The target is a cation transporter from Bacillota, or possibly one domain of it: MIKKFRLEGLDCANCASKIENAIRKVEIIDSVTVDFMAAKLVIEAEESEIEEAIEISKGIIKKLEPEIVVKKR

The starting binder is a nanobody (VHH): EVQLQASGGGLVQPGGSLRLSCAASGITSGIQHMSWYRQAPGKQREVVATILTEDFLYYQDSVEGRFTISRDMAKNTVYLQMNSLKPEDTAVYFCNAAIRRGGIERYWGQGTQVTVSS

Predicted complex (target, then binder):
């Protein structure tokens, strides 16, 4: 299952890479992309895992870049 | 077979502390994704804290700053230090491991009761 979000406040490519690398380490996440230019987060996980994967990913973003707001699409 | 044993629950007064332990057995390699969940009466089970690969940590907003998750990789054991306990923390606490074996396999420990009451 694939879910897409907009990252409002994402303002540097290094910040995007930091977020992507941290989220990629989440075992229940099959794949993740943080596109700096599009300010987009894309998460793939199993249907039974996707809600928790999103919750953990939002927590990681809040820790690393607290000014970013995660919006659904 | 992977087995999880959770322990350390009990009855404490508001403001008190408890330390939960969750020991994993039946696997020779360390488990990278381990979580504590809780379920209060009449509510759905919710994730409280997760410890990830390379010790990245997640906390539910309501416990951040009060609870600390940690791991002993040599013992495959995860701990939850619960400080400044509140009545709303009253629940059965469960540990869980998520293991990738083609897909995600989840293993649950038996619950341990935490009761915060004066």
């Amino acid at each position: 299952m694939i879910k897409k979000f907009r990252l409002e406040g994402l303002d540097c490519a290094n910040c995007a890479s930091k977020i992507e690398n941290a989220i990629r380490k989440v075992e229940i996440i099959d794949s993740v992309t943080v596109d700096f230019m599009a300010a987009k987060l894309v998460i793939e996980a199993e249907e039974s895992e996707i809600e928790e994967a999103i919750e953990i990913s939002k927590g990681i973003i809040k820790k690393l870049e607290p000014e970013i707001v995660v919006k659904k699409r | 077979e992977v087995q999880l044993q959770a322990s350390g629950g009990g009855l404490v007064q508001p403001g008190g502390s408890l330390r939960l332990s969750c020991a994993a057995s039946g696997i020779t390699s360390g488990i990278q994704h381990m979580s504590w969940y809780r379920q209060a009466p009449g509510k759905q089970r919710e994730v409280v804290a997760t410890i990830l690969t390379e010790d990245f940590l997640y906390y539910q907003d309501s416990v951040e700053g009060r609870f600390t998750i940690s791991r002993d990789m040599a013992k495959n054991t995860v701990y939850l230090q619960m400080n400044s306990l509140k009545p709303e923390d009253t629940a059965v606490y469960f540990c869980n491991a998520a293991i990738r074996r083609g897909g995600i396999e989840r293993y649950w420990g038996q619950g341990t009761q935490v009761t915060v009451s004066s």

The site spans helical residues of the target, including A22, K25, E49, E52, E55, I56, I60, K62 and K63, along with the loop from V26 to I29, the strand residue D30 and the loop residue E46. Positions are numbered sequentially along each chain. All structures and outcomes here are computed, and none has been checked in the laboratory.

In the binder's CDR3, R106 forms salt bridges with target E49 and E52. What does R to E at position 106 do?

Prediction: The variant is a far poorer predicted binder than the start, with no reliable pose. Reversing the charge probably turns attraction into repulsion.

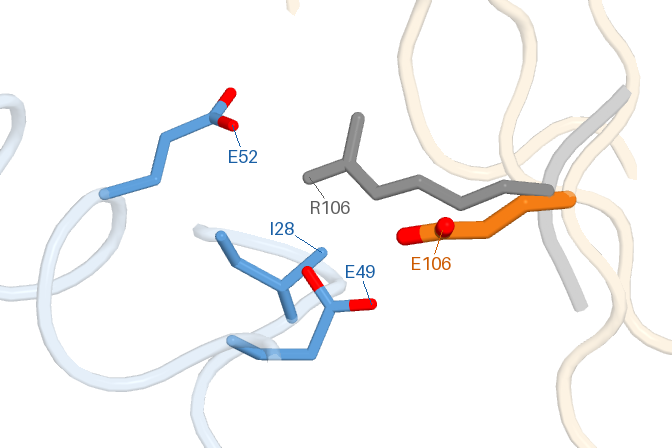
R to E at position 106 is laid onto the earlier pose, with the old side chain gray, the new one orange, and target I28, E49 and E52 blue. Throughout, dashed lines are the polar contacts of just the one model drawn; the discussion ignores those that don't recur across predictions.

Binder S35 in CDR1 grazes target E52, while F56 in CDR2 rests against target K25. What follows from S to R at position 35 with F to Y at position 56?

Prediction: Predicted binding is much weaker, and the binder cannot be placed with confidence. Arginine may be too bulky, or the added hydroxyl may fit badly, but their effects cannot be separated.

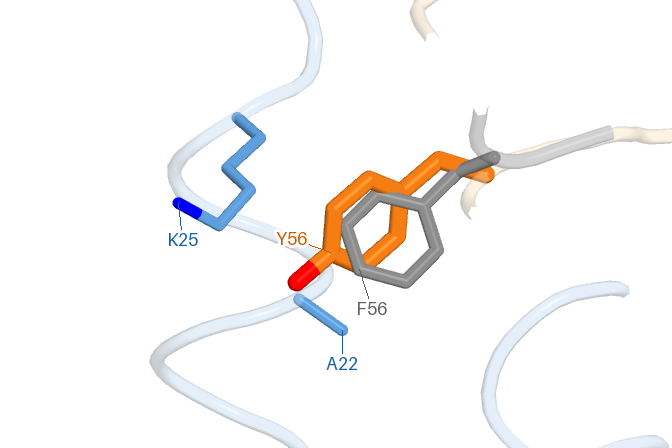
F to Y at position 56 is overlaid on the earlier pose beside target A22 and K25.

Binder H33 in CDR1 lies against target E27 and I28, and L57 in CDR2 has no steady partner. How does the starting design respond to H to Q at position 33 with L to T at position 57?

Prediction: The modelled interface improves, and this becomes the best design so far. Q33 hydrogen-bonds to the backbone of target E27 and I28, T57 hydrogen-bonds to target K63, and binder Q32 now touches E27. A flexible amide plausibly suits the loop's backbone, although either swap could account for the gain.

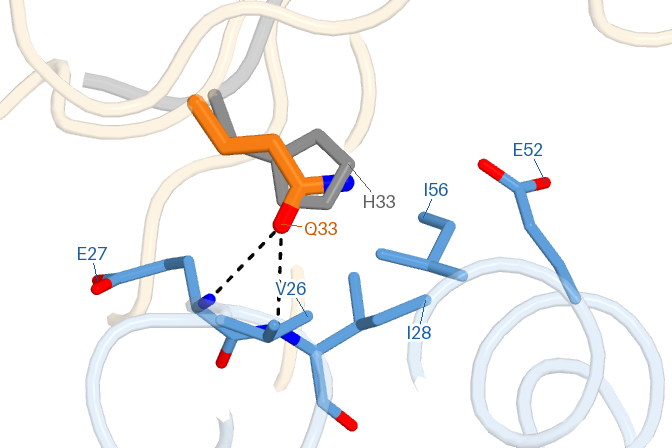
H to Q at position 33 appears with target V26, E27, I28, E52 and I56.

In this new design, binder F56 contacts target A22 and I60, and R106 still pairs with target E49 and E52. What about F to Y at position 56 with R to S at position 106?

Prediction: Predicted affinity is far lower, and no dependable pose emerges. Serine is short and neutral, so lost salt bridges are a likely cause, though tyrosine may contribute.

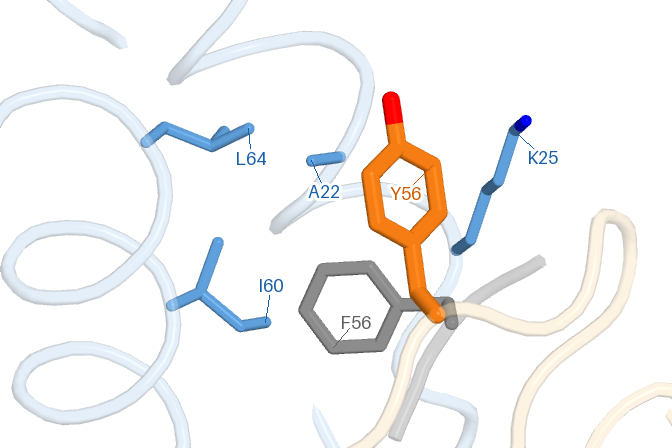
F to Y at position 56 is shown among target A22, K25, I60 and L64.

What happens with R to Y at position 106 alone, which offers an aromatic ring to the arginine's partners, target E49 and E52?

Prediction: The swap is predicted to diminish binding sharply, leaving the binder's placement uncertain. Tyrosine can donate a hydrogen bond, but that seems a poor substitute for positive charge.

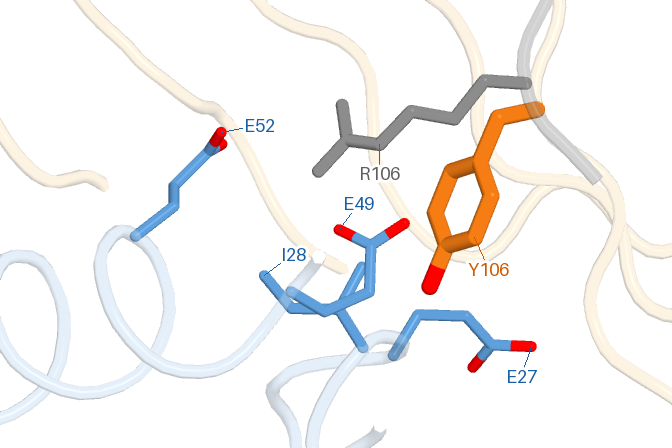
R to Y at position 106 is superimposed on the earlier pose near target I28, E49 and E52.

Binder L52 in CDR2 nestles against target K25 and V26. How does L to E at position 52 fare?

Prediction: The modelled interface deteriorates badly, with no trustworthy pose. Although glutamate could in principle pair with K25, this spot probably needs a nonpolar group against valine and the lysine's hydrocarbon stem.

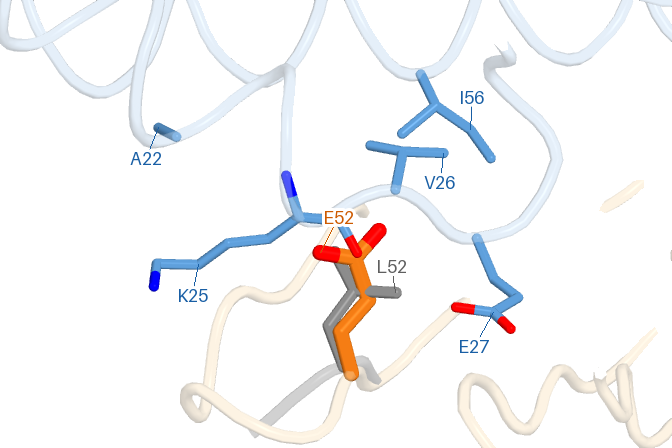
L to E at position 52 is set on the earlier pose among target A22, K25, V26, E27 and I56.

Binder I104 in CDR3 touches target E27, I28, E46 and E49, and its backbone hydrogen-bonds to E46. What if I to L at position 104 accompanies R to E at position 106, replacing the partner of target E49 and E52?

Prediction: This is a much poorer predicted binder, without a settled pose. The charge reversal, already damaging alone, could explain the whole loss, so little can be said about leucine.

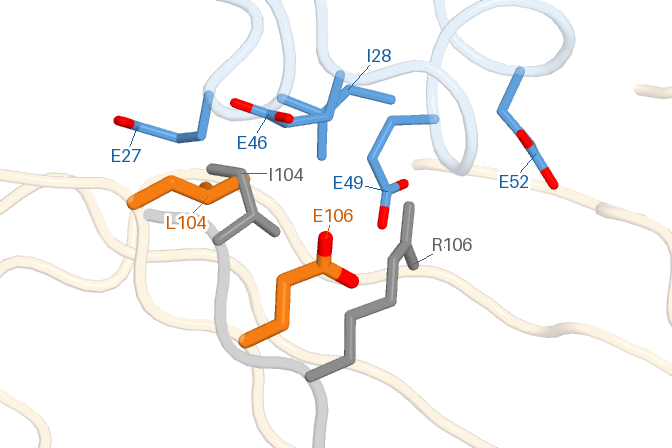
I to L at position 104 and R to E at position 106 appear with target E27, I28, E46, E49 and E52.

Binder S35 makes only glancing contact with target E52. What is the effect of S to N at position 35?

Prediction: Predicted affinity is lower. N35 brushes E52 just as lightly, so the contacts do not explain the loss.

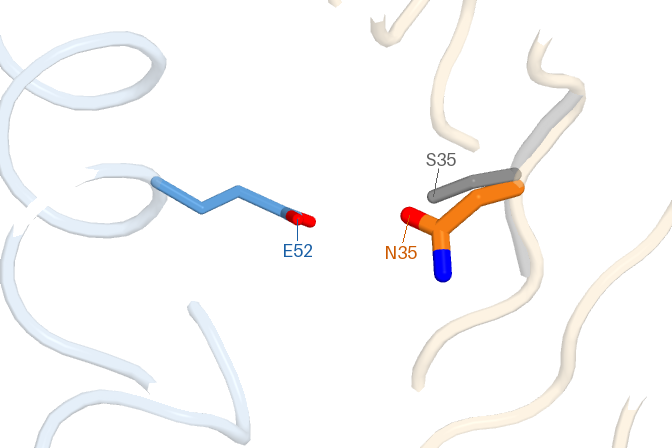
S to N at position 35 is shown beside target E52.

Binder A98 in CDR3 sits just within reach of target E27 and I28. What comes of A to N at position 98?

Prediction: Predicted binding is far weaker, and the pose is unresolved. A larger side chain may crowd the target loop.

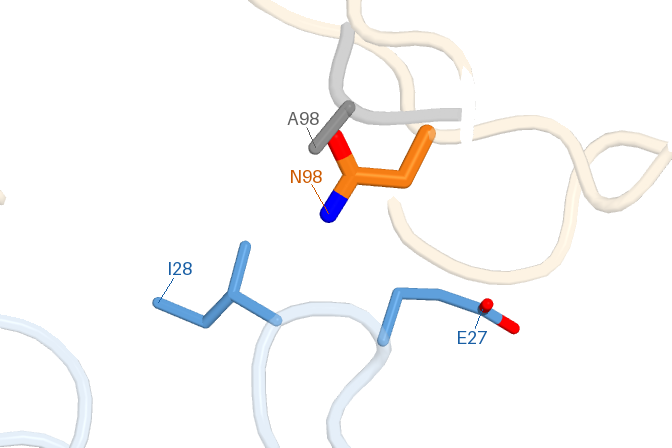
A to N at position 98 is drawn with target E27 and I28.

Binder T50 in CDR2 skims target I56, while R106 bridges target E49 and E52. What results from T to I at position 50 with R to H at position 106?

Prediction: The variant is a poorer predicted binder, and it adopts a different pose. I50 lightly contacts target V26 and I56, and H106 rests on target E27. Histidine, shorter and mostly neutral, probably cannot sustain the salt bridges, though neither swap is isolated.

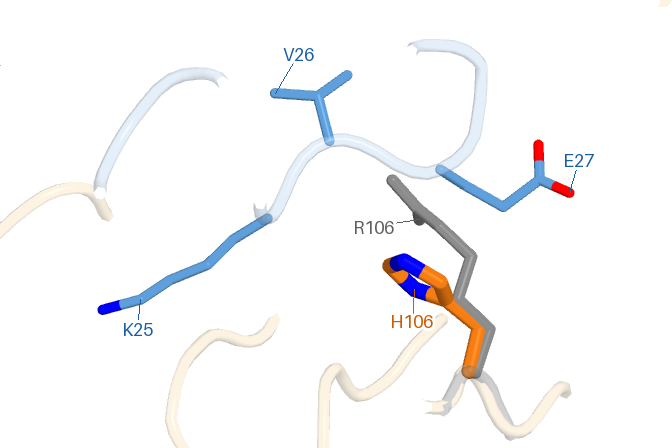
R to H at position 106 appears near target K25, V26 and E27, with the old binder laid onto the new pose.

How does the design take I to N at position 104, where the isoleucine lies among target E27, I28, E46 and E49?

Prediction: The modelled interface deteriorates greatly, and no convincing pose remains. Asparagine could still offer the backbone hydrogen bond to E46, which suggests that isoleucine's shape and hydrophobic surface matter.

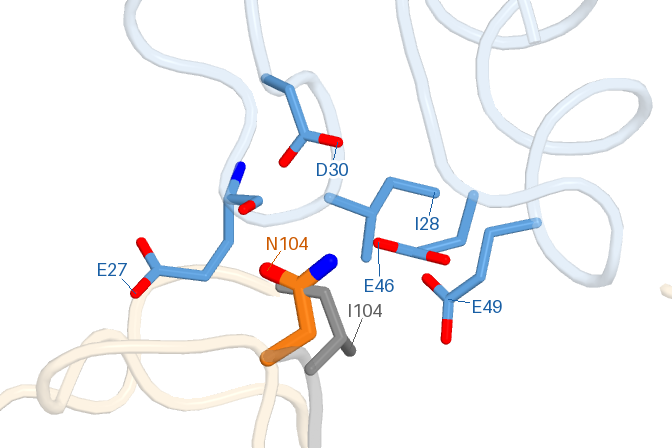
I to N at position 104 appears among target E27, I28, D30, E46 and E49.

Binder R100 in CDR3 lies along target E27 and D30, forms a salt bridge with D30, and hydrogen-bonds to the backbone of E27 and I29. Its own backbone also bonds to E27. What does R to Y at position 100 do?

Prediction: Predicted affinity is much lower, with no reliable placement. A stiff, neutral ring probably cannot reproduce arginine's reach, charge and hydrogen bonding.

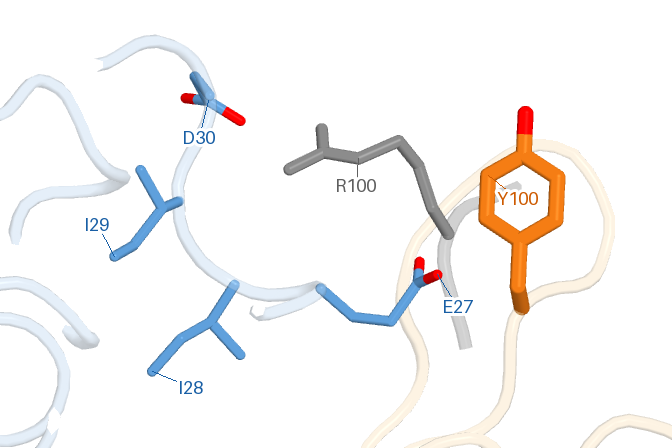
R to Y at position 100 is shown with target E27, I28, I29 and D30.

What about R to N at position 100, which puts a small amide in place of the arginine that spans target E27 to D30?

Prediction: Predicted binding is weaker. N100 still touches E27 and bonds to it through its own backbone, but loses the salt bridge and the bonds to the target backbone, probably because it is short and uncharged.

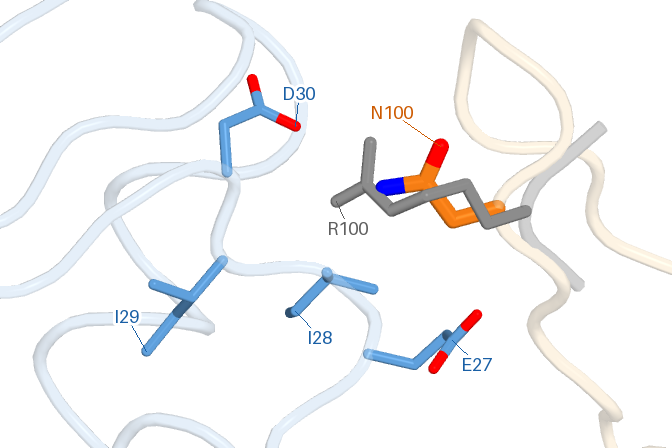
R to N at position 100 is drawn beside target E27, I28, I29 and D30.

Binder A98 grazes target E27 and I28, and R100 engages target E27, I29 and D30. How does A to L at position 98 with R to Q at position 100 fare?

Prediction: The pair is predicted to diminish binding greatly, and the pose is uncertain. Crowding at 98 and lost charge at 100 could each contribute.

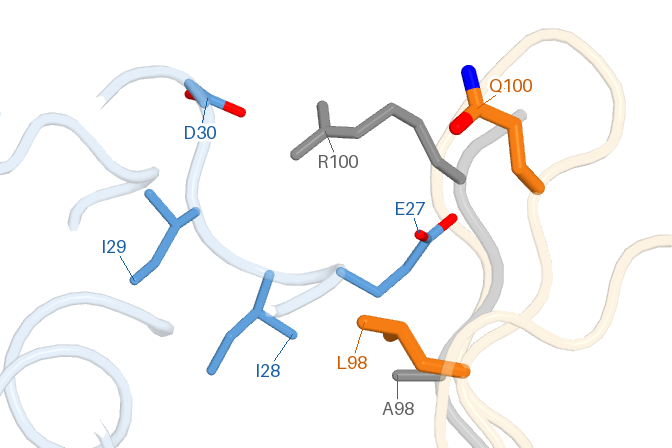
A to L at position 98 and R to Q at position 100 are laid onto the earlier pose by target E27 to D30.

Binder L52 contacts target K25 and V26, and R106 pairs with target E49 and E52. What follows from L to F at position 52 with R to W at position 106?

Prediction: Predicted affinity is far lower, without a dependable pose. Tryptophan cannot form salt bridges, which may suffice to explain the loss. The effect of phenylalanine remains unknown.

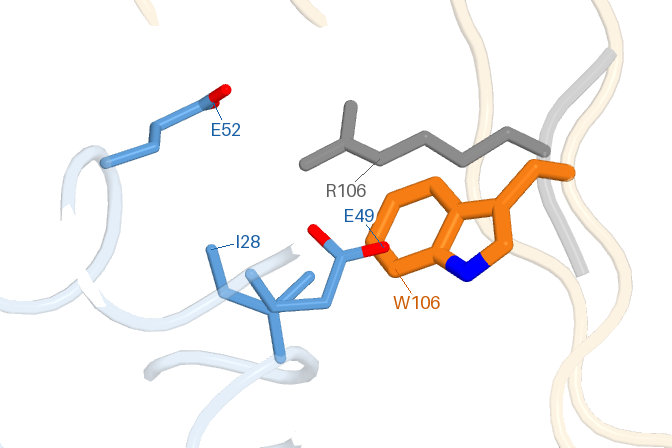
R to W at position 106 is overlaid on the earlier pose near target I28, E49 and E52.

Binder R100 pairs with target D30 and bonds to the backbone of E27 and I29. What happens with R to K at position 100?

Prediction: The modelled interface deteriorates. K100 keeps the salt bridge and the bond to I29, but loses the bond to E27's backbone and the close fit against D30. Arginine's broad guanidinium group seems to offer more than charge.

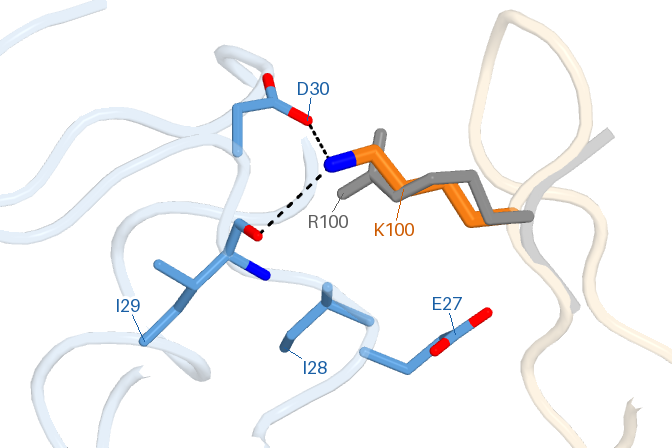
R to K at position 100 appears with target E27, I28, I29 and D30.

Binder T57 hydrogen-bonds to target K63. What is the effect of T to V at position 57?

Prediction: Predicted affinity is about the same, and T57 stays. V57 only brushes K63, while binder F56 gains contact with target K25. The hydrogen bond seems dispensable, hinting that it was not the source of the gain in the earlier paired swap.

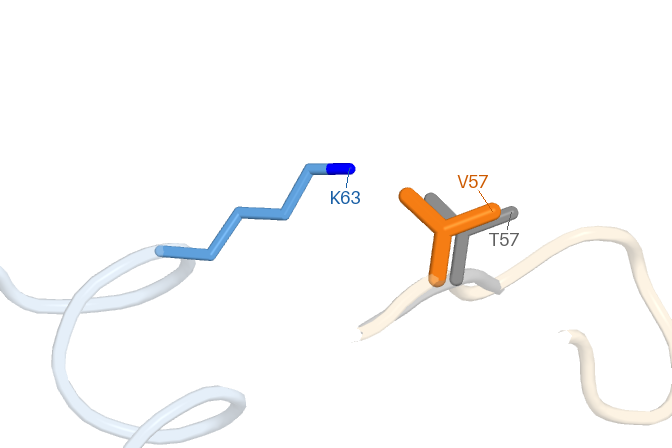
T to V at position 57 is shown beside target K63.

Binder Q32 in CDR1 leans on target E27. What does Q to K at position 32 do?

Prediction: The swap is predicted to boost binding and joins the best design so far. K32 still touches E27, while binder F56 trades target I60 for K25. No salt bridge appears, so the contacts leave the gain unexplained, though general attraction to the acidic surface is plausible.

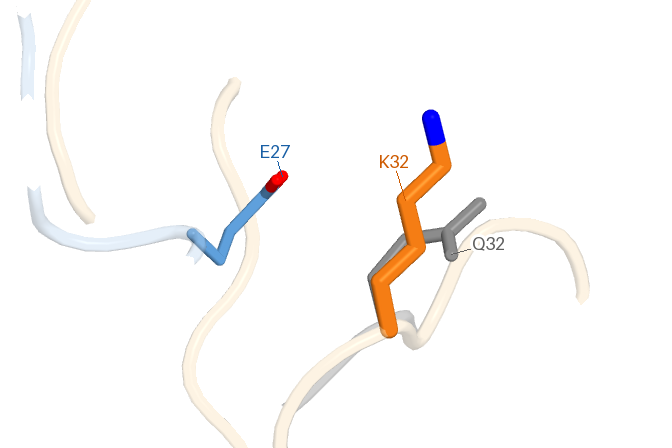
Q to K at position 32 is drawn with target E27.

Binder F56 now rests against target A22 and K25. What comes of F to L at position 56?

Prediction: Predicted binding is much stronger, and the swap is kept. L56 reaches target A22, K25 and I60 together, although binder I104 loses contact with target E27. A smaller, branched side chain probably fits this patch better than a flat ring.

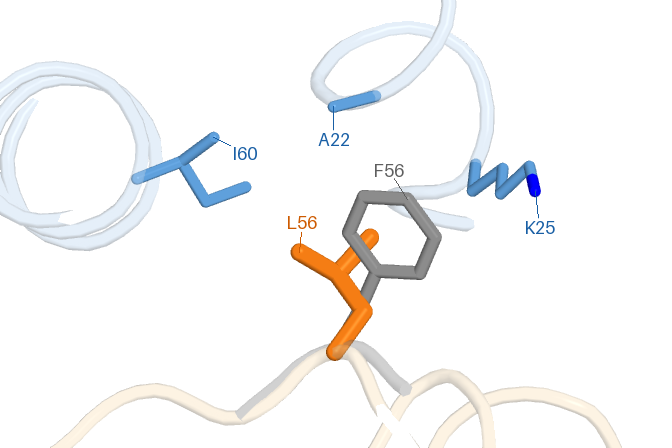
F to L at position 56 appears among target A22, K25 and I60.

The best design overall carries K32, Q33, L56 and T57, and is a far better predicted binder than the start, with a confidently modelled interface: EVQLQASGGGLVQPGGSLRLSCAASGITSGIKQMSWYRQAPGKQREVVATILTEDLTYYQDSVEGRFTISRDMAKNTVYLQMNSLKPEDTAVYFCNAAIRRGGIERYWGQGTQVTVSS

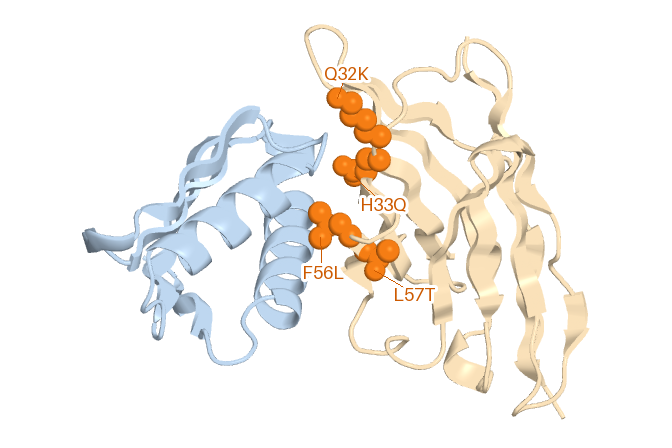
The whole final complex shows the target in pale blue and the binder in pale orange, with side chains that differ from the start as orange spheres.

Against this target, the predictions favor arginine at binder position 106, facing target E49 and E52, and at position 100, facing target D30 and the loop backbone, where even lysine falls short. They also favor lysine at 32 and, less certainly, glutamine at 33 beside the same loop.

The favored nonpolar contacts are aliphatic: binder L52 against target K25 and V26, L56 against target A22, K25 and I60, and I104 against target I28 and E49. Binder Y37, Y58 and D61 add polar contacts with target E52, E55 and K62 respectively, but no variant probes them. Position 57 accepts threonine or valine. The predictions argue against removing the positive charge at 100 or 106, placing polar side chains at 52 or 104, and enlarging the small residues at 35 and 98.